Shaping a nanobody against a DNA polymerase beta domain-containing protein

A valine on one of the target's strands lies where two nanobody loops meet, offering its side chain to both and its backbone to one. Helices and loops complete this site on a DNA polymerase beta domain-containing protein from Candidatus Syntrophoarchaeum butanivorans. Every structure and binding effect described here is computed, and none is measured.

Target sequence: MGRYKYRKELAGFLERIFELEPVAVILFGSLGRGDYLEDSDADVAVILNEERVNTLKKIEELKEFDRSGLIDVFPYGYEQFKGMIEDVNPFVFDILEGAVVFTGDERKLKDILETMERVITERGVKRTEYGLEYAA

Starting nanobody sequence: QVQLVESGGGLVQAGGSLRLSCTASGRTFSILEMAWFRQAPGKEREFLATVTWLFGSTYYMDSVKGRFTISRDKGKNTVYLQMDSLKPEDTAVYYCTARVAGSELKDYWGQGTQVTVSS

Predicted starting complex, target first:
């Protein structure tokens, strides 16, 4: 992350996000994998302590913290995110591959990660070149 | 905090095989990815292979692709490195690493296990 052009803006954004006392903050995409360009967009998922959020309204609220204009924020309520895991939503399973994960609430993050492992096992979730495959 | 312990190193003749193990303890729920590195005397530490924890997706450096296989057993909190067709140039200390969810960016490292390949 030392060569990322907007690292100060990203750090400022993250500081403000952590004032909300989230469950976790996930850096994914090129920044998470470490294969970013100096001016790449930053992909940030935020799992909030709220059970559910209106995603579009929450995006608008959190975008106010972004002084760079290059942060793509993906907010979720805690139970909302778990529901997406139970539905085998491809996005919530993809964001942890190669991600950097910051812990806000250790107990709830543990529950999320264990829920993902359970669903992978119970539904036989497998990553393929064409996406996720699983049992209905 | 995660602690990593490697095992399975030793002396083997060229063309032989070894299987390294690395077992994690502590905050094992937070493990996102585990990897193997090696360091030969007088050389820089070299990344070899990695495996993601949830799906078991793997990536290998070209120098070991086809000869080394990384795998994991989530139930045992263990990552393995199967090394086949070993060559004298594979002689090194092999280290296991883990990337975890945490309050800061930090990789955890094992103590290393010596692999010596004689010709």

Residues are numbered sequentially along each chain, without an antibody numbering scheme. Target residues are marked as such, and all others belong to the nanobody, whose binding loops are CDR1, CDR2 and CDR3. Each variant is built on and compared with the current lead, initially the starting sequence.

What happens when F29K, G102W and L105V are made together? F29 in CDR1 rests on target E106, K110 and L113. In CDR3, G102 pairs its backbone with target V101 and T103, while L105 lies against target V100 and F102. Predicted binding is much weaker, and the nanobody cannot be placed reliably. Both loops are altered, so no single substitution can be blamed.

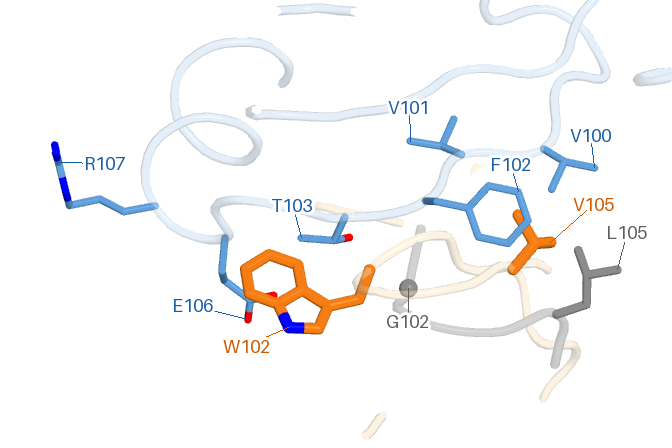
G102W and L105V, overlaid on the earlier pose, near target V100 to T103, with old side chains gray, new ones orange and target residues blue. These views use one predicted model apiece and draw its polar contacts as dashes; the discussion ignores those that don't recur across predictions.

Can F29D put an acid where the ring meets target E106, K110 and L113? The result is far weaker predicted binding, with no dependable pose. Aspartate might seem a partner for the target's lysine, but it probably covers too little of the leucine and may be repelled by the glutamate.

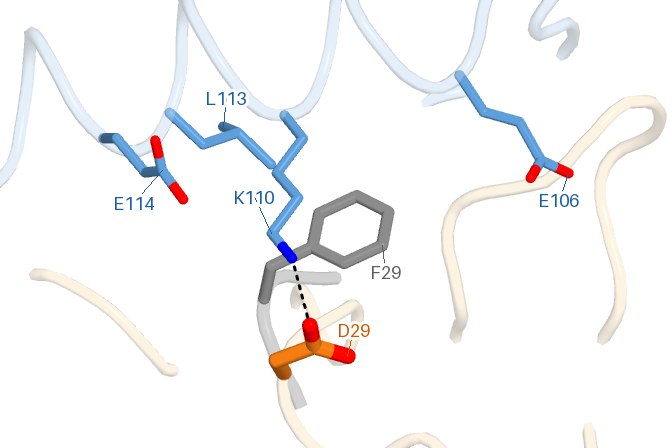
F29D beside target E106, K110, L113 and E114.

How does the opposite charge, F29K alone, fare on that same patch? Predicted binding is again much weaker, and the placement is uncertain. Since both charges lose, the ring's broad nonpolar face probably matters more than pairing with a charged neighbour.

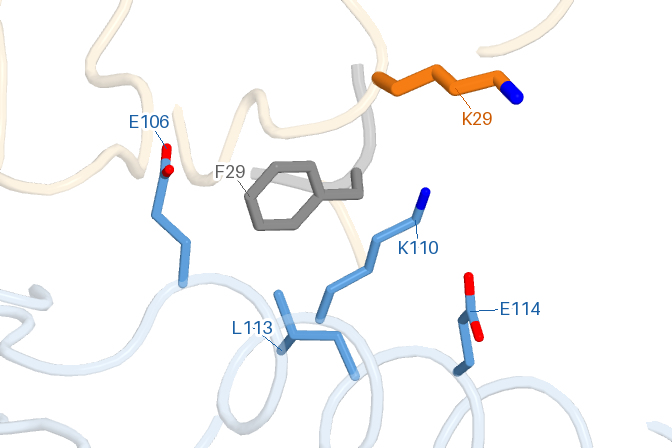
F29K with target E106, K110, L113 and E114.

What does L54S do in CDR2, where leucine nestles among target L96, M116, E117 and I120? It greatly weakens predicted binding. Serine hydrogen-bonds to target E117, but the pose shifts, T52 leaves target E97, and R99 loses its bond to the backbone of target A99. A polar bond seems a poor trade for the leucine's nonpolar contacts.

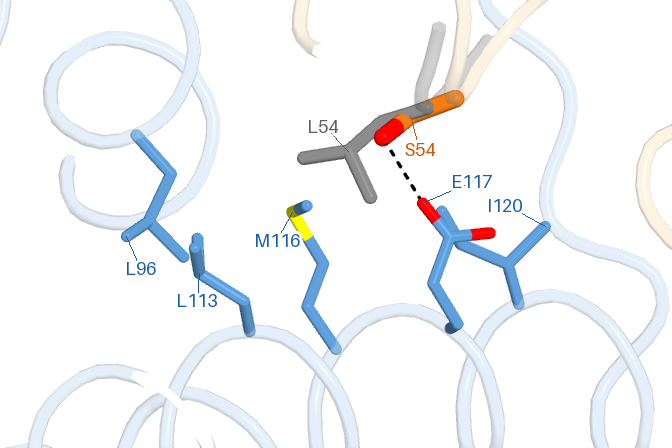
L54S among target L96, M116, E117 and I120.

What about L54I with G102R and L105F? These change the leucine beside target M116 and I120, the strand-pairing glycine, and the leucine over target V100 and F102. Predicted binding falls steeply, leaving no trustworthy pose. Isoleucine branches closer to the backbone and the other replacements add bulk, but their effects cannot be separated.

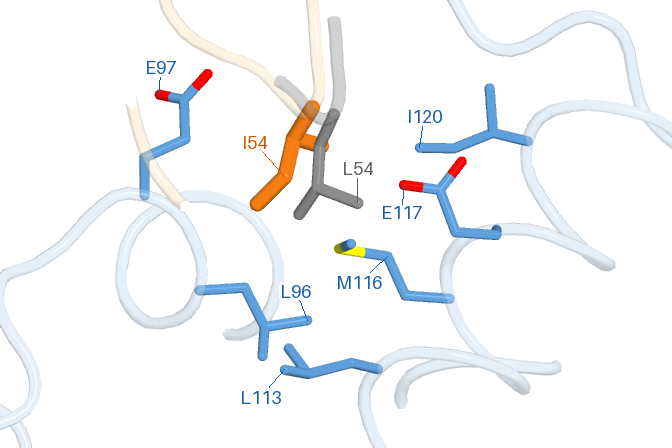
L54I near target L96, M116, E117 and I120.

Is there room for L32F, E33V and W53A? In CDR1, L32 contacts target V101 and E33 grazes target G98, while W53 in CDR2 only brushes target E117. The variant has much weaker predicted binding and no settled position. The larger ring may crowd the site, or the lightly touching residues may help shape their loops.

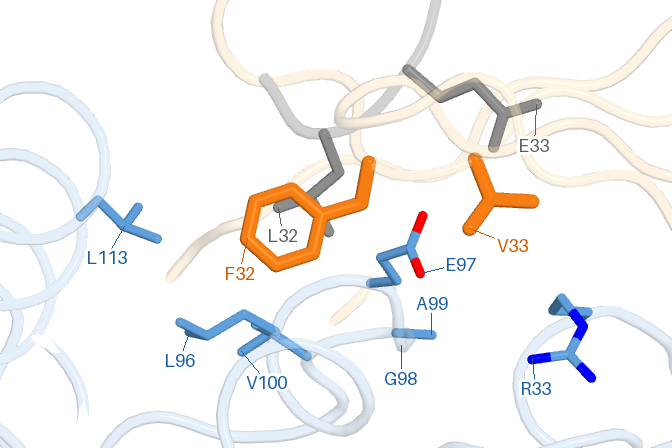
L32F and E33V near target L96 to V100 and L113.

What does a single hydroxyl change, as F29Y adds one to the ring lying on target E106, K110 and L113? Predicted binding becomes far weaker. Tyrosine hydrogen-bonds to target E106 and still touches target K110, but contact with target L113 is lost, as is a bond from the G102 backbone to target T103. The polar tip may draw the ring away from its nonpolar seat.

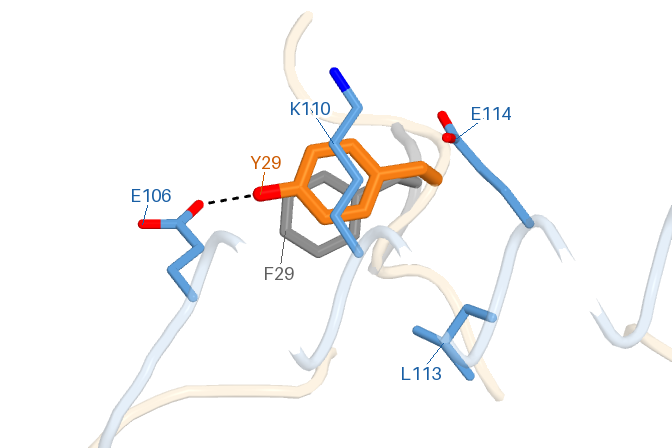
F29Y against target E106, K110 and L113.

How does L32F, at the contact with target V101, behave alongside S57G and E104D? S57 in CDR2 skims target E97 and R127, and E104 in CDR3 skims target F102. Predicted binding is much weaker, with the pose unresolved. Both variants carrying L32F lose, which casts suspicion on it without isolating it.

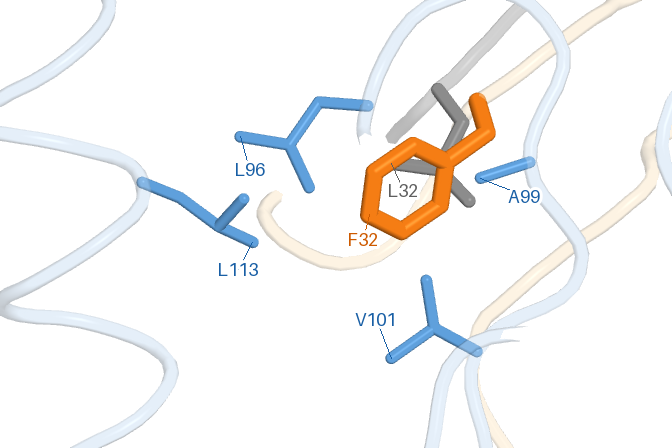
L32F near target L96, A99, V101 and L113.

What follows from combining L54I, F55L and R99L? L54 sits by target M116 and I120, and its neighbour F55 spans target F93, E97, I120, V125, R127 and L132. R99 in CDR3 touches target G98 and bonds to the backbone of target A99. Predicted binding drops sharply, and no reliable pose emerges. A leucine side chain cannot make the arginine's hydrogen bond, though any of the substitutions could be responsible.

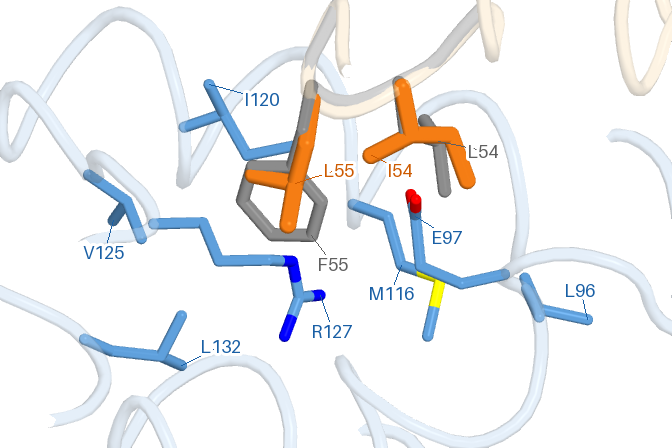
F55L and L54I, overlaid on the earlier pose, near target E97, M116, I120 and V125.

Would a small, uncharged side chain, F29S, suit the ring's place on target E106, K110 and L113? It gives far weaker predicted binding and an uncertain placement. Serine presumably leaves the patch uncovered, so unwanted charge is unlikely to be the whole story at this position.

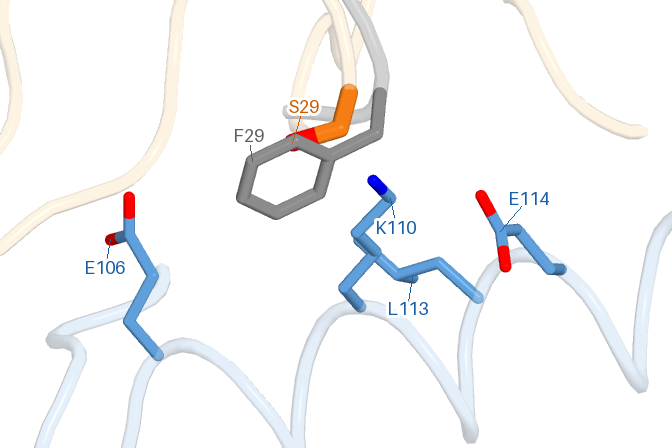
F29S, overlaid on the earlier pose, by target E106, K110 and L113.

What does A101V bring to CDR3, where alanine touches target V101? Predicted binding is much weaker. The pose moves, and the new valine meets target L109 and K110. L32 gains target V100 and L113, and R99 bonds to the backbone of target V100, but R27 in CDR1 loses its salt bridge to target E106 and F29 leaves target E106 and K110. The added bulk appears to displace CDR1, at a cost the new contacts do not repay.

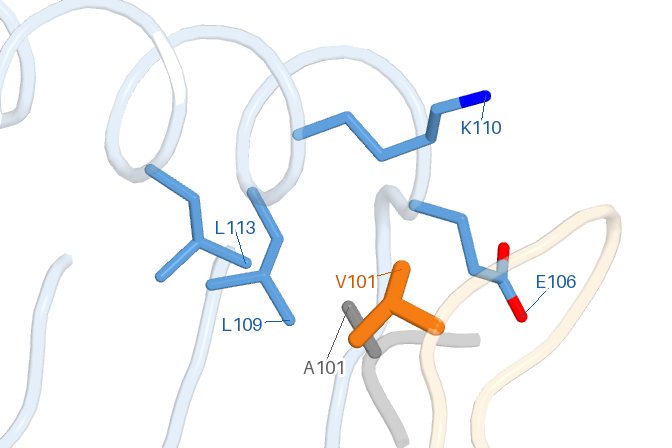
A101V near target E106, L109, K110 and L113, with the old binder overlaid on the new pose.

How does the site take L54F, G102R and S103I? They enlarge the leucine by target M116 and I120, the glycine paired with the target strand, and a CDR3 serine that grazes target F102. Much weaker predicted binding results, without a credible pose. Crowding is plausible, but where it arises is unknown.

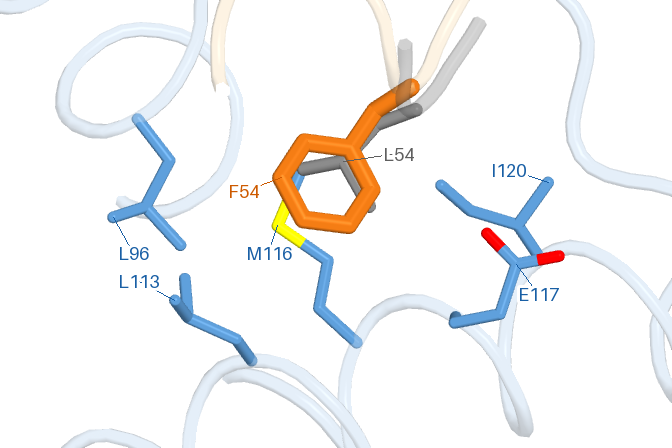
L54F beside target L96, M116, E117 and I120.

What comes of F55Y, V100T and G102S? F55 fills the hollow around target F93, I120 and V125, the nanobody's V100 lightly meets target V101, and G102 pairs with the strand. Predicted binding is weaker. Tyrosine bonds to the backbone of target F93 but loses target V125 and L132. Threonine keeps the light touch, and serine retains the backbone pairing while losing an additional bond to target T103. Lost nonpolar contact may contribute, though the substitutions share the result.

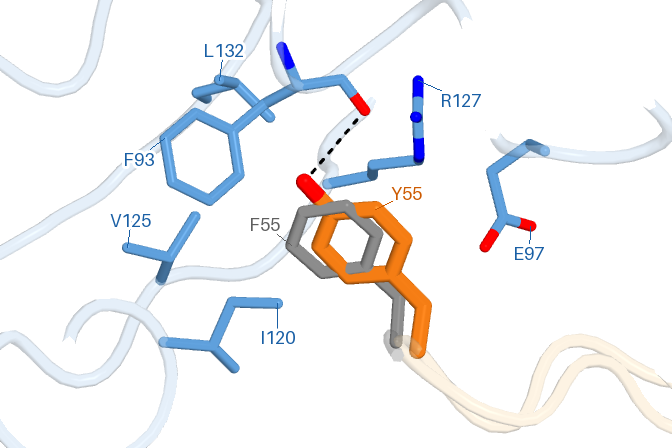
F55Y among target F93, E97, I120, V125, R127 and L132.

What does F55L do alone, replacing the ring that reaches from target F93 to R127 and L132? Predicted binding is stronger, and this variant becomes the current lead. Leucine keeps target F93, E97, I120 and V125, and its backbone bonds to target E97. It gives up target R127 and L132, while L54 loses target L96. A compact nonpolar side chain may let the loop seat better. The earlier loss with L54I and R99L therefore probably stems from those partners or the combination.

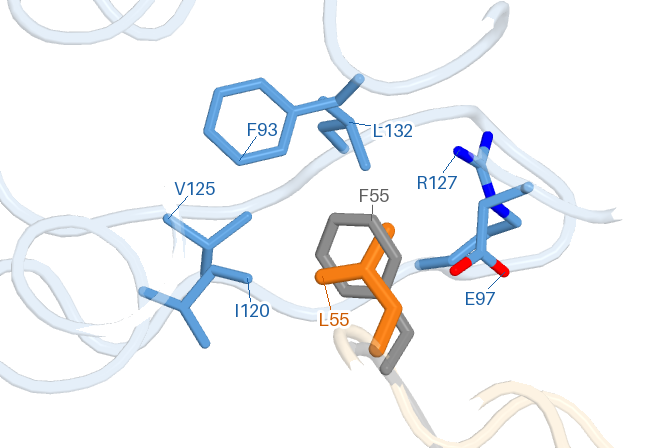
F55L with target F93, E97, I120, V125, R127 and L132.

With L55 in place, what is the effect of R27Y, A101V and G102F? R27 forms the salt bridge to target E106, A101 touches target V101, and G102 pairs with the strand. Predicted binding weakens greatly, and the pose is unreliable. A101V was costly alone on the starting design, and losing the salt bridge or enlarging the glycine may add to the damage.

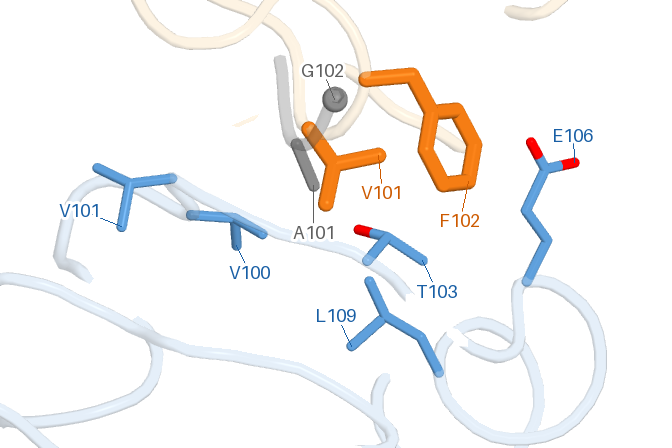
G102F and A101V near target V100, V101, T103, E106 and L109.

Could L54K work where leucine now lies against target M116, E117 and I120? Predicted binding is far weaker, and no placement is convincing. Lysine could in principle pair with the glutamate, but as with serine, a polar group seems ill suited to the neighbouring methionine and isoleucine.

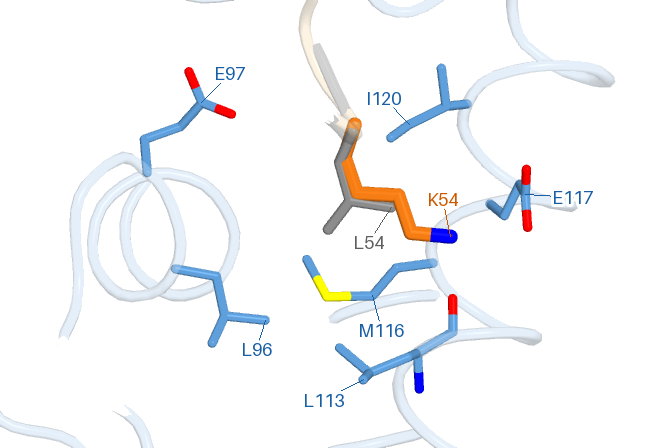
L54K, overlaid on the earlier pose, near target M116, E117 and I120.

Where do L55S, E104W and L105M lead? L55 occupies the hollow by target F93, I120 and V125, E104 brushes target F102, and L105 covers target V100 and F102. They yield much weaker predicted binding and no dependable pose. Serine would leave the hollow largely empty, although the CDR3 substitutions may also matter.

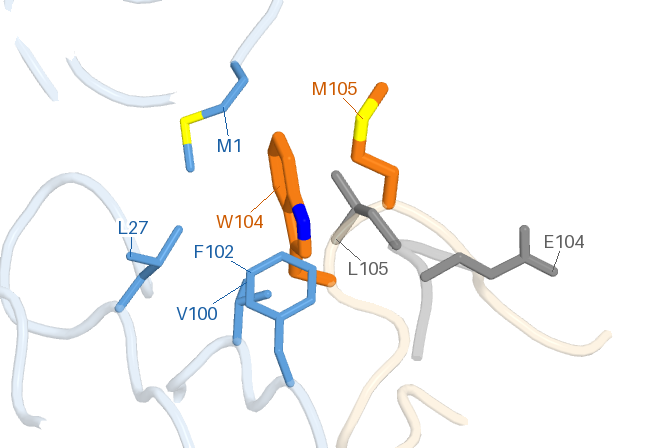
E104W and L105M, overlaid on the earlier pose, near target M1, L27, V100 and F102.

How do F29W, T52Y and S103L act together? F29 rests on target E106, K110 and L113, T52 in CDR2 touches and hydrogen-bonds to target E97, and S103 grazes target F102 and T103. Predicted binding is stronger, making this the current lead. Tryptophan keeps the old ring's partners and adds target L109, tyrosine lies across target E97 and G98, and leucine settles against target T103. The hydrogen bonds from positions 52 and 55 to target E97 disappear, as does the contact of L55 with that residue. Broader surface coverage probably outweighs these losses, but no substitution can be credited alone.

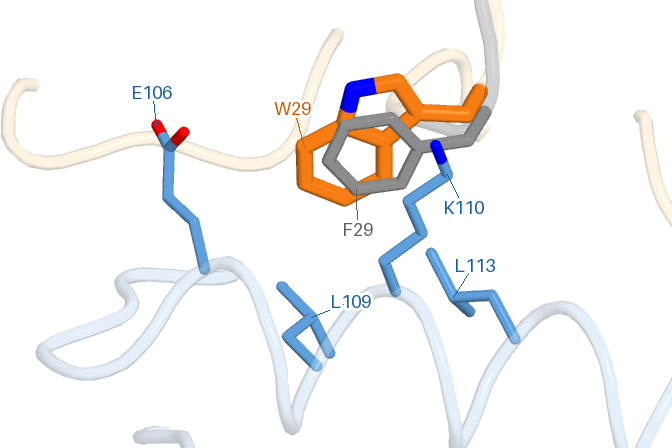
F29W against target E106, L109, K110 and L113.

This variant is the best overall. It carries F29W, T52Y, F55L and S103L, with a confidently modelled interface and stronger predicted binding than the start.

Final nanobody sequence: QVQLVESGGGLVQAGGSLRLSCTASGRTWSILEMAWFRQAPGKEREFLATVYWLLGSTYYMDSVKGRFTISRDKGKNTVYLQMDSLKPEDTAVYYCTARVAGLELKDYWGQGTQVTVSS

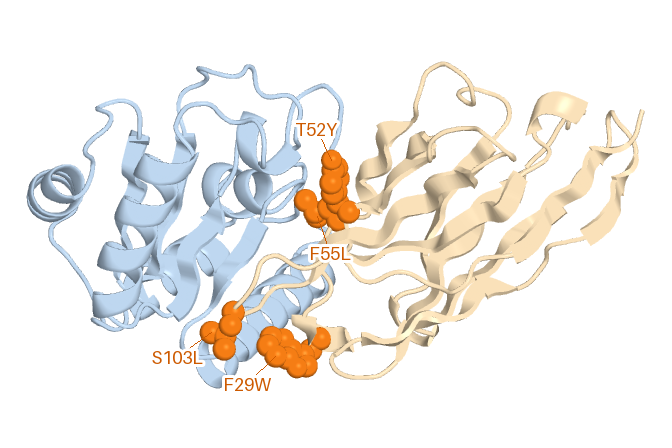
The whole final complex, with the target pale blue, the binder pale orange and side chains that differ from the start as orange spheres.

The predictions favor nonpolar cover on the target's helices and backbone pairing along its strand. Position 29 needs a broad, largely nonpolar ring, phenylalanine or tryptophan, over target K110 and L113. Leucine suits position 54 beside target M116 and E117, and position 55 in the hollow of target F93, I120 and V125. Along the strand, the best design keeps A101 and G102 small, with L32, L103 and L105 providing nonpolar contact around them.

Polar contacts accompany this core in the final model. R27 pairs with target E106, framework K74 pairs with target E117, S57 bonds to target E97 and R127, and R99 bonds to the backbone of target G32 and G98, while Y52 covers target E97 and G98.

The predictions argue against charged, small or hydroxyl-tipped side chains at position 29, polar ones at 54, and a bulkier valine at 101. Large residues at 102 and phenylalanine at 32 are also suspect, though they appear only in combinations. On this target, a new hydrogen bond is not expected to make up for lost nonpolar fit.